# Shaping a nanobody against an F420-dependent oxidoreductase

Target sequence: MALRVMALRIMPLRIMPLRIMPLRIMPLRIPGPFKKKLTSARVARLATMDGRSPYLVPVCFAFDGKHIYTAIDKKPKKSRVKELQRVRNIRVNPQVALILDEYDEDWSKLWYMLVRGPADLIKDSERDRSRAIQLLRRKYPQYRMGLLADDSQVIRITPEKIVCWGKP

Starting nanobody (VHH) sequence: EVQLVESGGGLVQAGGSLRLSCAASGFTLSDARVYWYRQAPGKEREWVAAITEDGEIGYADSVKGRFTISRDNSKNTVYLQMNSLKPEDTAVYYCNVRRYNSSGTVDTYWGQGTQVTVSS

The target is a TIGR03668 family PPOX class F420-dependent oxidoreductase from an Acidobacteriota bacterium. The site combines nonpolar residues (V92, P94, P118) with charged ones (R91, R116, D120, K123). At the start, binder Y35, W47 and A50 gather around target V92. Binder R33 and R98 form salt bridges with target D120, while binder E44 and E56 pair with target R116 and R91, respectively.

All structures and effects on binding here are computed, not measured, and reflect a structure prediction model's judgement of the interface. Numbering runs sequentially along each chain and follows no antibody scheme. Every change is in the binder, and each mutant is built on and compared with the template, the best design so far.

## Position 35 and the CDR2 and CDR3 loops

What happens when Y100N and T105S are made together in CDR3? Y100 hydrogen-bonds to the backbone of target L121 and rests against K123, while T105 only grazes target R156. The predicted effect is negative, and the mutant cannot be placed reliably on the target. Asparagine may lack the reach and surface of the tyrosine ring, but the two changes cannot be judged separately.

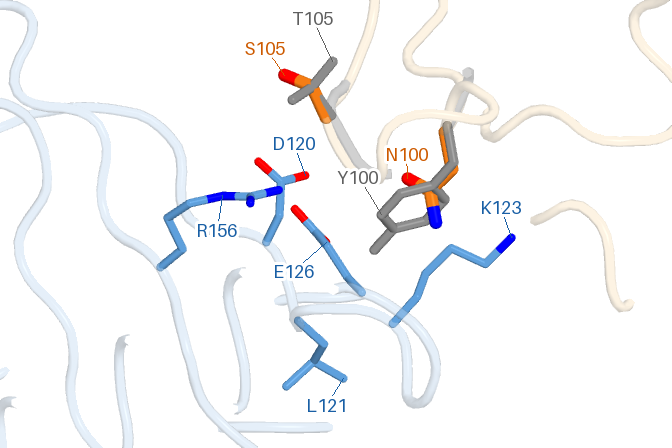
Y100N and T105S are overlaid on the template's pose near L121, K123 and R156, with old side chains in gray, new ones in orange and target residues in blue. Dashes in these pictures mark polar contacts in a single prediction; the text counts only contacts that most of the models share.

How does Y35Q fare in CDR1? The tyrosine lies against target V92 and P94 and hydrogen-bonds to the backbone of R91. The modelled interface deteriorates sharply, leaving no dependable pose. Glutamine can form hydrogen bonds too, so the likelier problem is that its polar amide suits this nonpolar patch poorly.

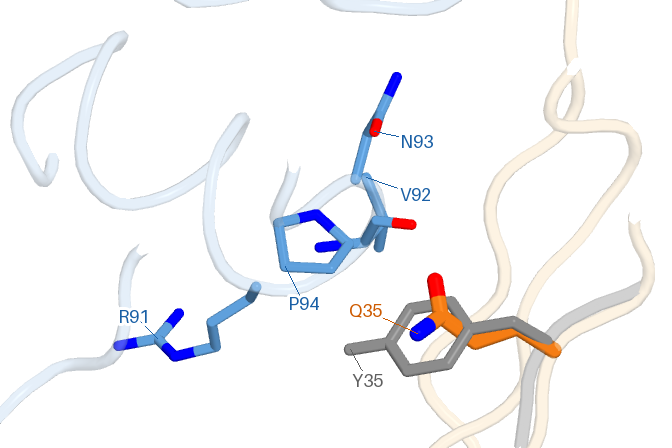
Y35Q is overlaid on the template's pose beside target R91, V92, N93 and P94.

Does D54G make a difference? This CDR2 aspartate has no consistent contact with the target. The predicted effect is about neutral, and the template keeps D54. Glycine finds no steady partner either. Neighbouring binder E53 gains a salt bridge with target K123, but this brings no clear overall benefit.

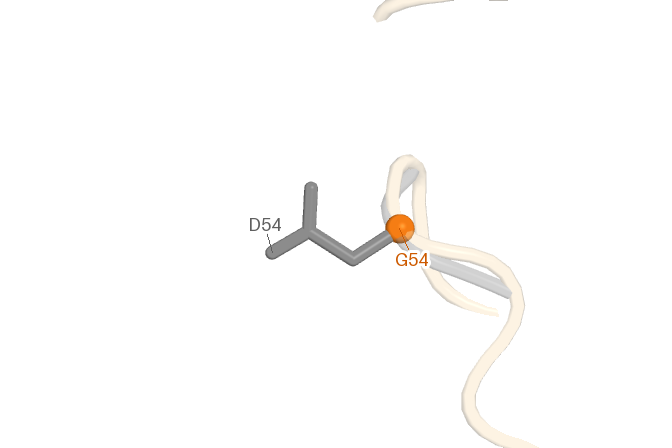
D54G is shown with the template laid onto the new pose and no target residue near enough to draw.

What do two tryptophans, Y35W and G104W, do? Y35 contacts target R91, V92 and P94, and G104 in CDR3 just brushes target R156. The predicted effect is strongly negative, with no trustworthy placement of the binder. An indole may be too bulky at position 35, or replacing glycine may distort CDR3, and either could be responsible.

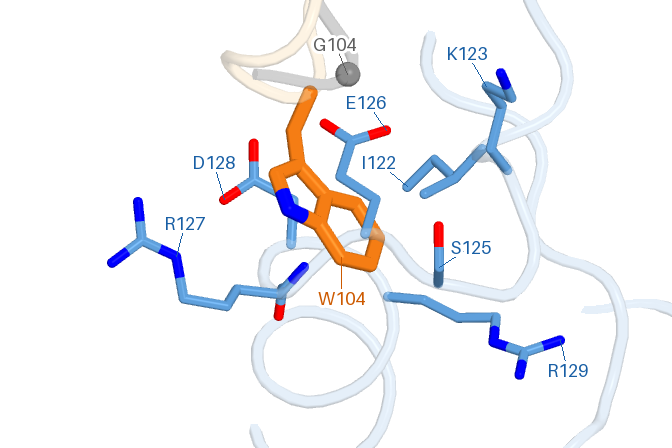
G104W is overlaid on the template's pose near target K123, E126, R127 and D128.

What follows from pairing G58L with R98G? G58 in CDR2 has only a glancing contact with target V92, whereas R98 in CDR3 lies on target P118 and forms a salt bridge with D120. The modelled interface deteriorates greatly, and the pose becomes uncertain. Losing both the charge and the long arm of arginine is a plausible cause, though leucine might also crowd V92.

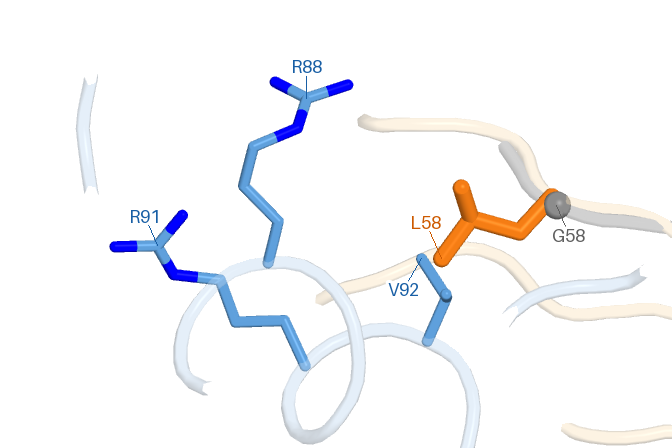
G58L is overlaid on the template's pose beside target R88, R91 and V92.

How does the interface respond to S103D? This CDR3 serine has no lasting partner on the target. The predicted effect is large and negative, and no reliable arrangement emerges. The contacts do not explain this, although an added negative charge could alter the loop's shape or electrostatics.

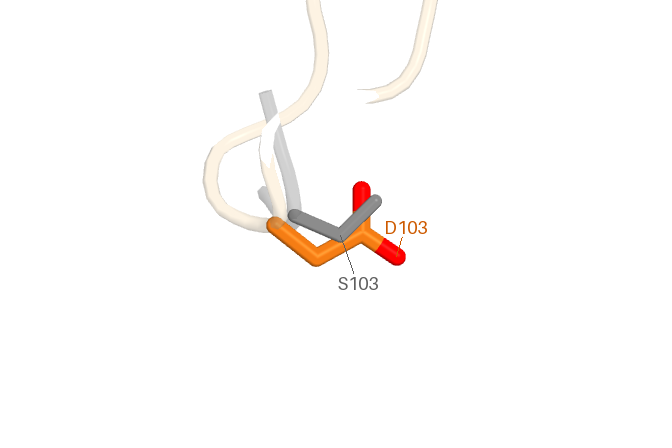
S103D is overlaid on the template's pose, with no target residue in drawing range.

## CDR1 and CDR2 opposite target P94 and K123

What comes of E53D and Y59F in CDR2? In the template, E53 has no stable target contact and Y59 only skims target G51. The modelled interface improves, and this mutant becomes the template. The binder shifts, with D53 lightly touching target K123 and F59 still skimming G51. A shorter acid or the loss of a hydroxyl may let CDR2 settle differently, but such faint contacts neither explain the gain nor show which change supplies it.

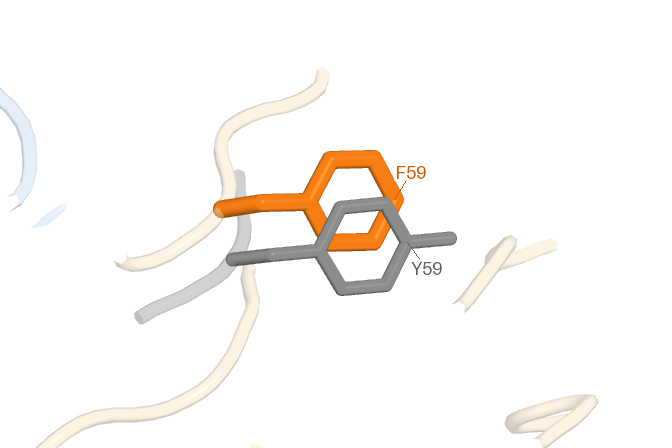
Y59F is shown close up, with no target residue near enough to appear.

What does Y35V do in this template? The tyrosine still covers target V92 and P94 and hydrogen-bonds to the backbone of R91. The predicted effect is positive, so V35 joins D53 and F59 in the template.

Valine keeps only the P94 contact, and the pose moves again. Binder R33 gains contact with target P94 and a hydrogen bond to the backbone of I90, and binder D31 gains a backbone hydrogen bond to target K123. In exchange, binder W47 leaves target G51, and binder Y100 leaves target L121 and K123. A compact nonpolar side chain probably covers P94 while letting CDR1 reseat, which polar glutamine and bulky tryptophan would be less able to do.

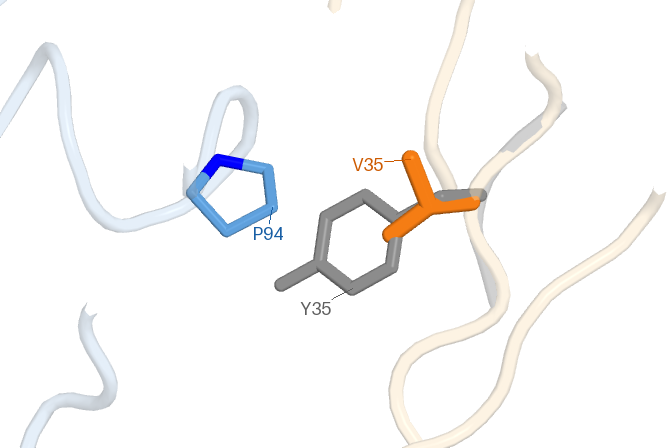
Y35V is shown beside target P94, with the previous binder laid onto the new pose.

How do R33H and G58L work out together? R33 in CDR1 hydrogen-bonds to the backbones of target I90, R91 and A119, leans on P94 and forms a salt bridge with D120. G58 grazes target V92. The modelled interface deteriorates severely, and the binder has no credible placement. Histidine, shorter and mostly neutral, is unlikely to sustain arginine's network. However, G58L appears in both this mutant and an earlier poor one, so it may contribute.

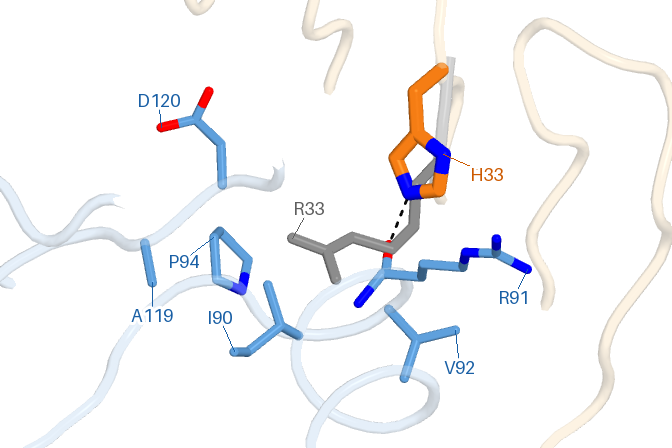
R33H is shown among target I90, R91, P94, A119 and D120.

What is the result of combining D31N with D54F? D31 in CDR1 makes a backbone hydrogen bond to target K123, and D54 has no regular target contact. A strongly negative effect is predicted, with the pose left unresolved. Asparagine could in principle keep that bond, so the contacts offer no clear explanation. Removing two negative charges near a basic part of the target is one possibility, and exposing a phenylalanine is another.

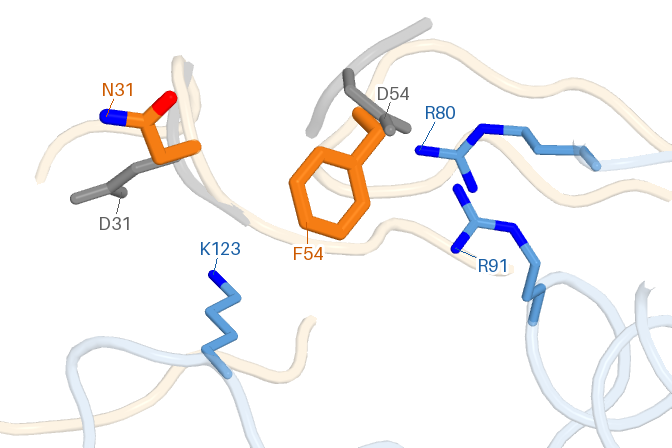
D31N and D54F are overlaid on the template's pose near target R80, R91 and K123.

What about R33G with D54E? R33 ties target D120 and P94 to the nearby target backbone, while D54 lacks a steady partner. The predicted effect is heavily negative, and the complex cannot be modelled with confidence. Glycine removes the entire arginine side chain whereas glutamate preserves the charge at position 54, so R33G is the likelier cause, though it is not tested alone.

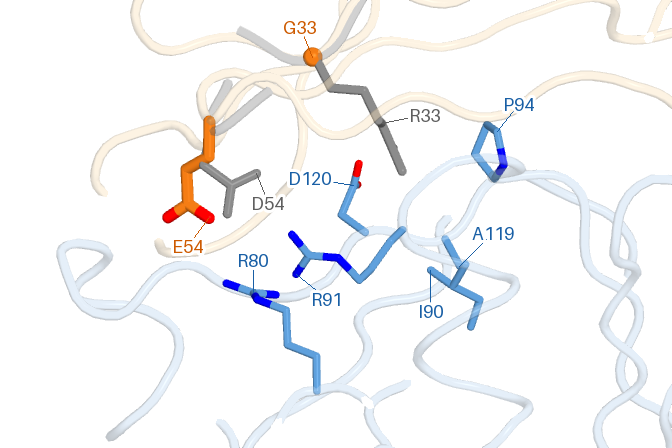
R33G and D54E are overlaid on the template's pose near target R80, I90, R91, P94, A119 and D120.

## The contacts around target D120, K123 and R91

What does R98G do by itself? In the present template, R98 rests on target P118, pairs with D120 and hydrogen-bonds to T158. The modelled interface deteriorates sharply, with no dependable pose. This time the loss belongs to position 98 alone. Glycine can replace none of the side-chain interactions and may also loosen the base of CDR3.

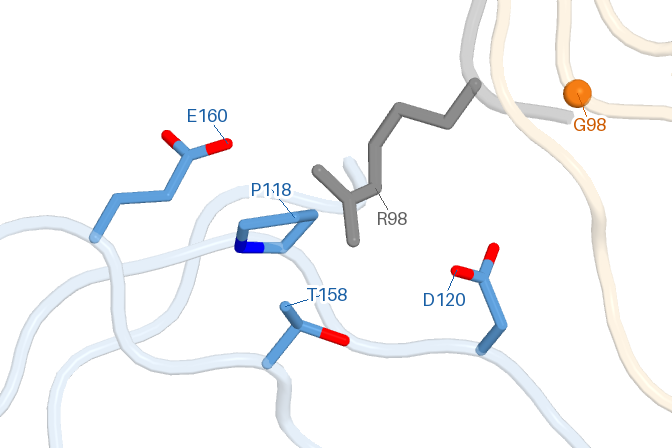
R98G is shown beside target P118, D120, T158 and E160.

How does the reversal D53E turn out? With V35 in place, D53 forms a salt bridge with target K123. The predicted effect is strongly negative, and the binder's position becomes uncertain. Since the charge is unchanged, the extra methylene probably fits this particular pose poorly. Glutamate is present in the starting design and reaches K123 in the D54G mutant, so the preference seems to depend on the surrounding residues.

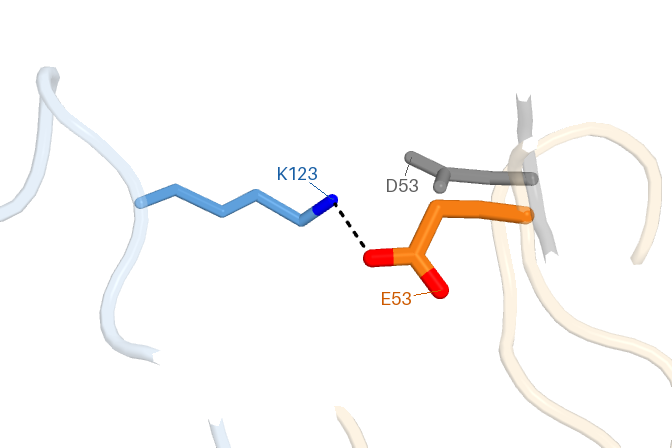
D53E is shown next to target K123.

Where do R98L and T105N lead? R98 engages target P118, D120 and T158, and T105 now just brushes target K66. The modelled interface deteriorates greatly, and no convincing pose remains. Leucine could cover a proline but offers neither a salt bridge nor a side-chain hydrogen bond. Together with R98G, this suggests that arginine's charged tip matters, although T105N may share responsibility.

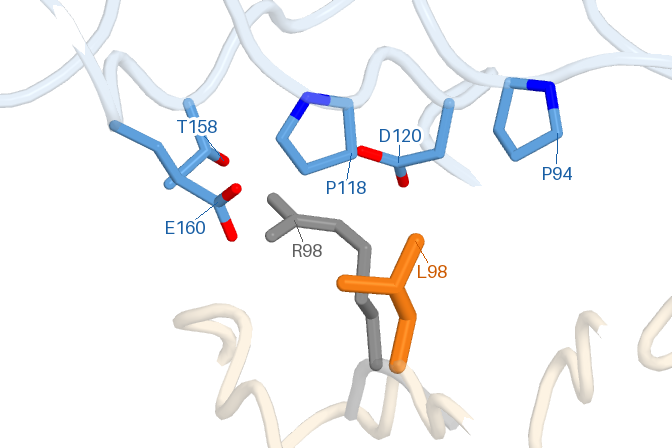
R98L is shown with target P94, P118, D120, T158 and E160.

What is the effect of E56W in CDR2? The glutamate lies along target R91 and forms a salt bridge with it. A large negative effect is predicted, without a reliable placement. Tryptophan can stack against arginine, but here it probably cannot make up for the lost charge pairing, or is too large for the space.

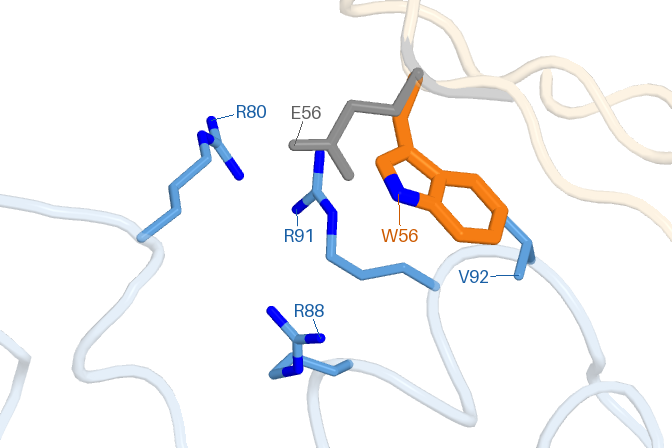
E56W is overlaid on the template's pose near target R80, R88, R91 and V92.

What happens when V35Y accompanies E56Q? V35 sits against target P94, and E56 pairs with target R91. The modelled interface deteriorates, so the template stands.

Y35 recovers its contacts with target V92, P94 and the R91 backbone, while neutral Q56 only grazes R91 and V92. As the pose shifts, binder Y100 returns to target L121 and K123, and binder R98 picks up target P94. Binder D31 loses its bond to K123, and binder R33 loses its bonds to the I90 and R91 backbones. This largely reverses the rearrangement seen with Y35V, suggesting that tyrosine competes with R33 for that backbone. The missing salt bridge may add to the loss.

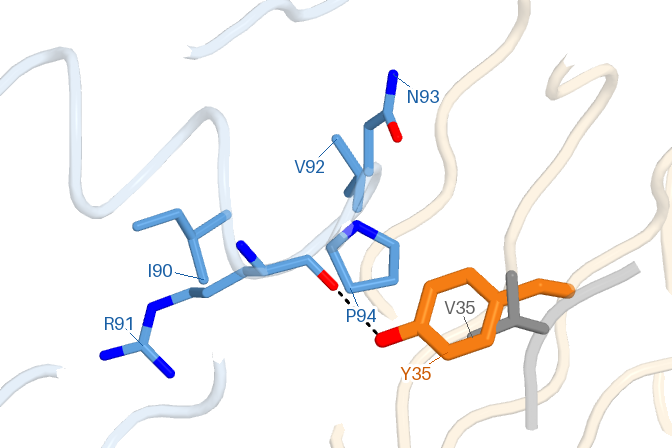
V35Y is shown beside target I90, R91, V92, N93 and P94.

## The interface as a whole

The best design carries Y35V, E53D and Y59F. Its modelled interface improves greatly on that of the starting nanobody, though confidence in the predicted interface is moderate.

Final sequence: EVQLVESGGGLVQAGGSLRLSCAASGFTLSDARVVWYRQAPGKEREWVAAITDDGEIGFADSVKGRFTISRDNSKNTVYLQMNSLKPEDTAVYYCNVRRYNSSGTVDTYWGQGTQVTVSS

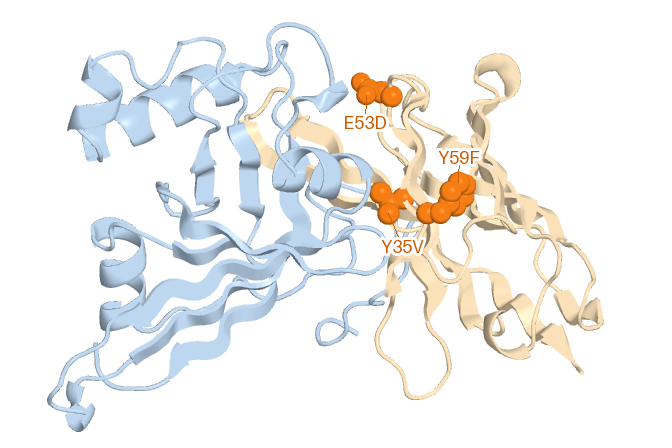
The final complex is shown with the target in pale blue, the binder in pale orange and the side chains from Y35V, E53D and Y59F as orange spheres.

The predictions favor arginines at binder positions 33 and 98, both paired with target D120. R33 also grips the target backbone, and R98 reaches target P118 and T158. The evidence is most direct for R98, which is also changed on its own. At position 35, a small nonpolar side chain against target P94 does best, while binder W47 and A50, neither of them varied, cover target V92.

Around this centre, the models favor acids facing the target's basic residues: a short aspartate at binder position 53 for K123, and glutamate at 56 for R91. Binder E44 and D61 form similar pairs with target R116 and R52, though their importance is untested. F59 is carried along without a separately demonstrated benefit.

The predictions argue against removing either arginine, placing glutamine or a bulky ring at position 35, lengthening D53 in this pose, or giving up the charge of E56. They also disfavor aspartate at position 103, a reminder that a loop residue with no steady target contact is not necessarily free to change.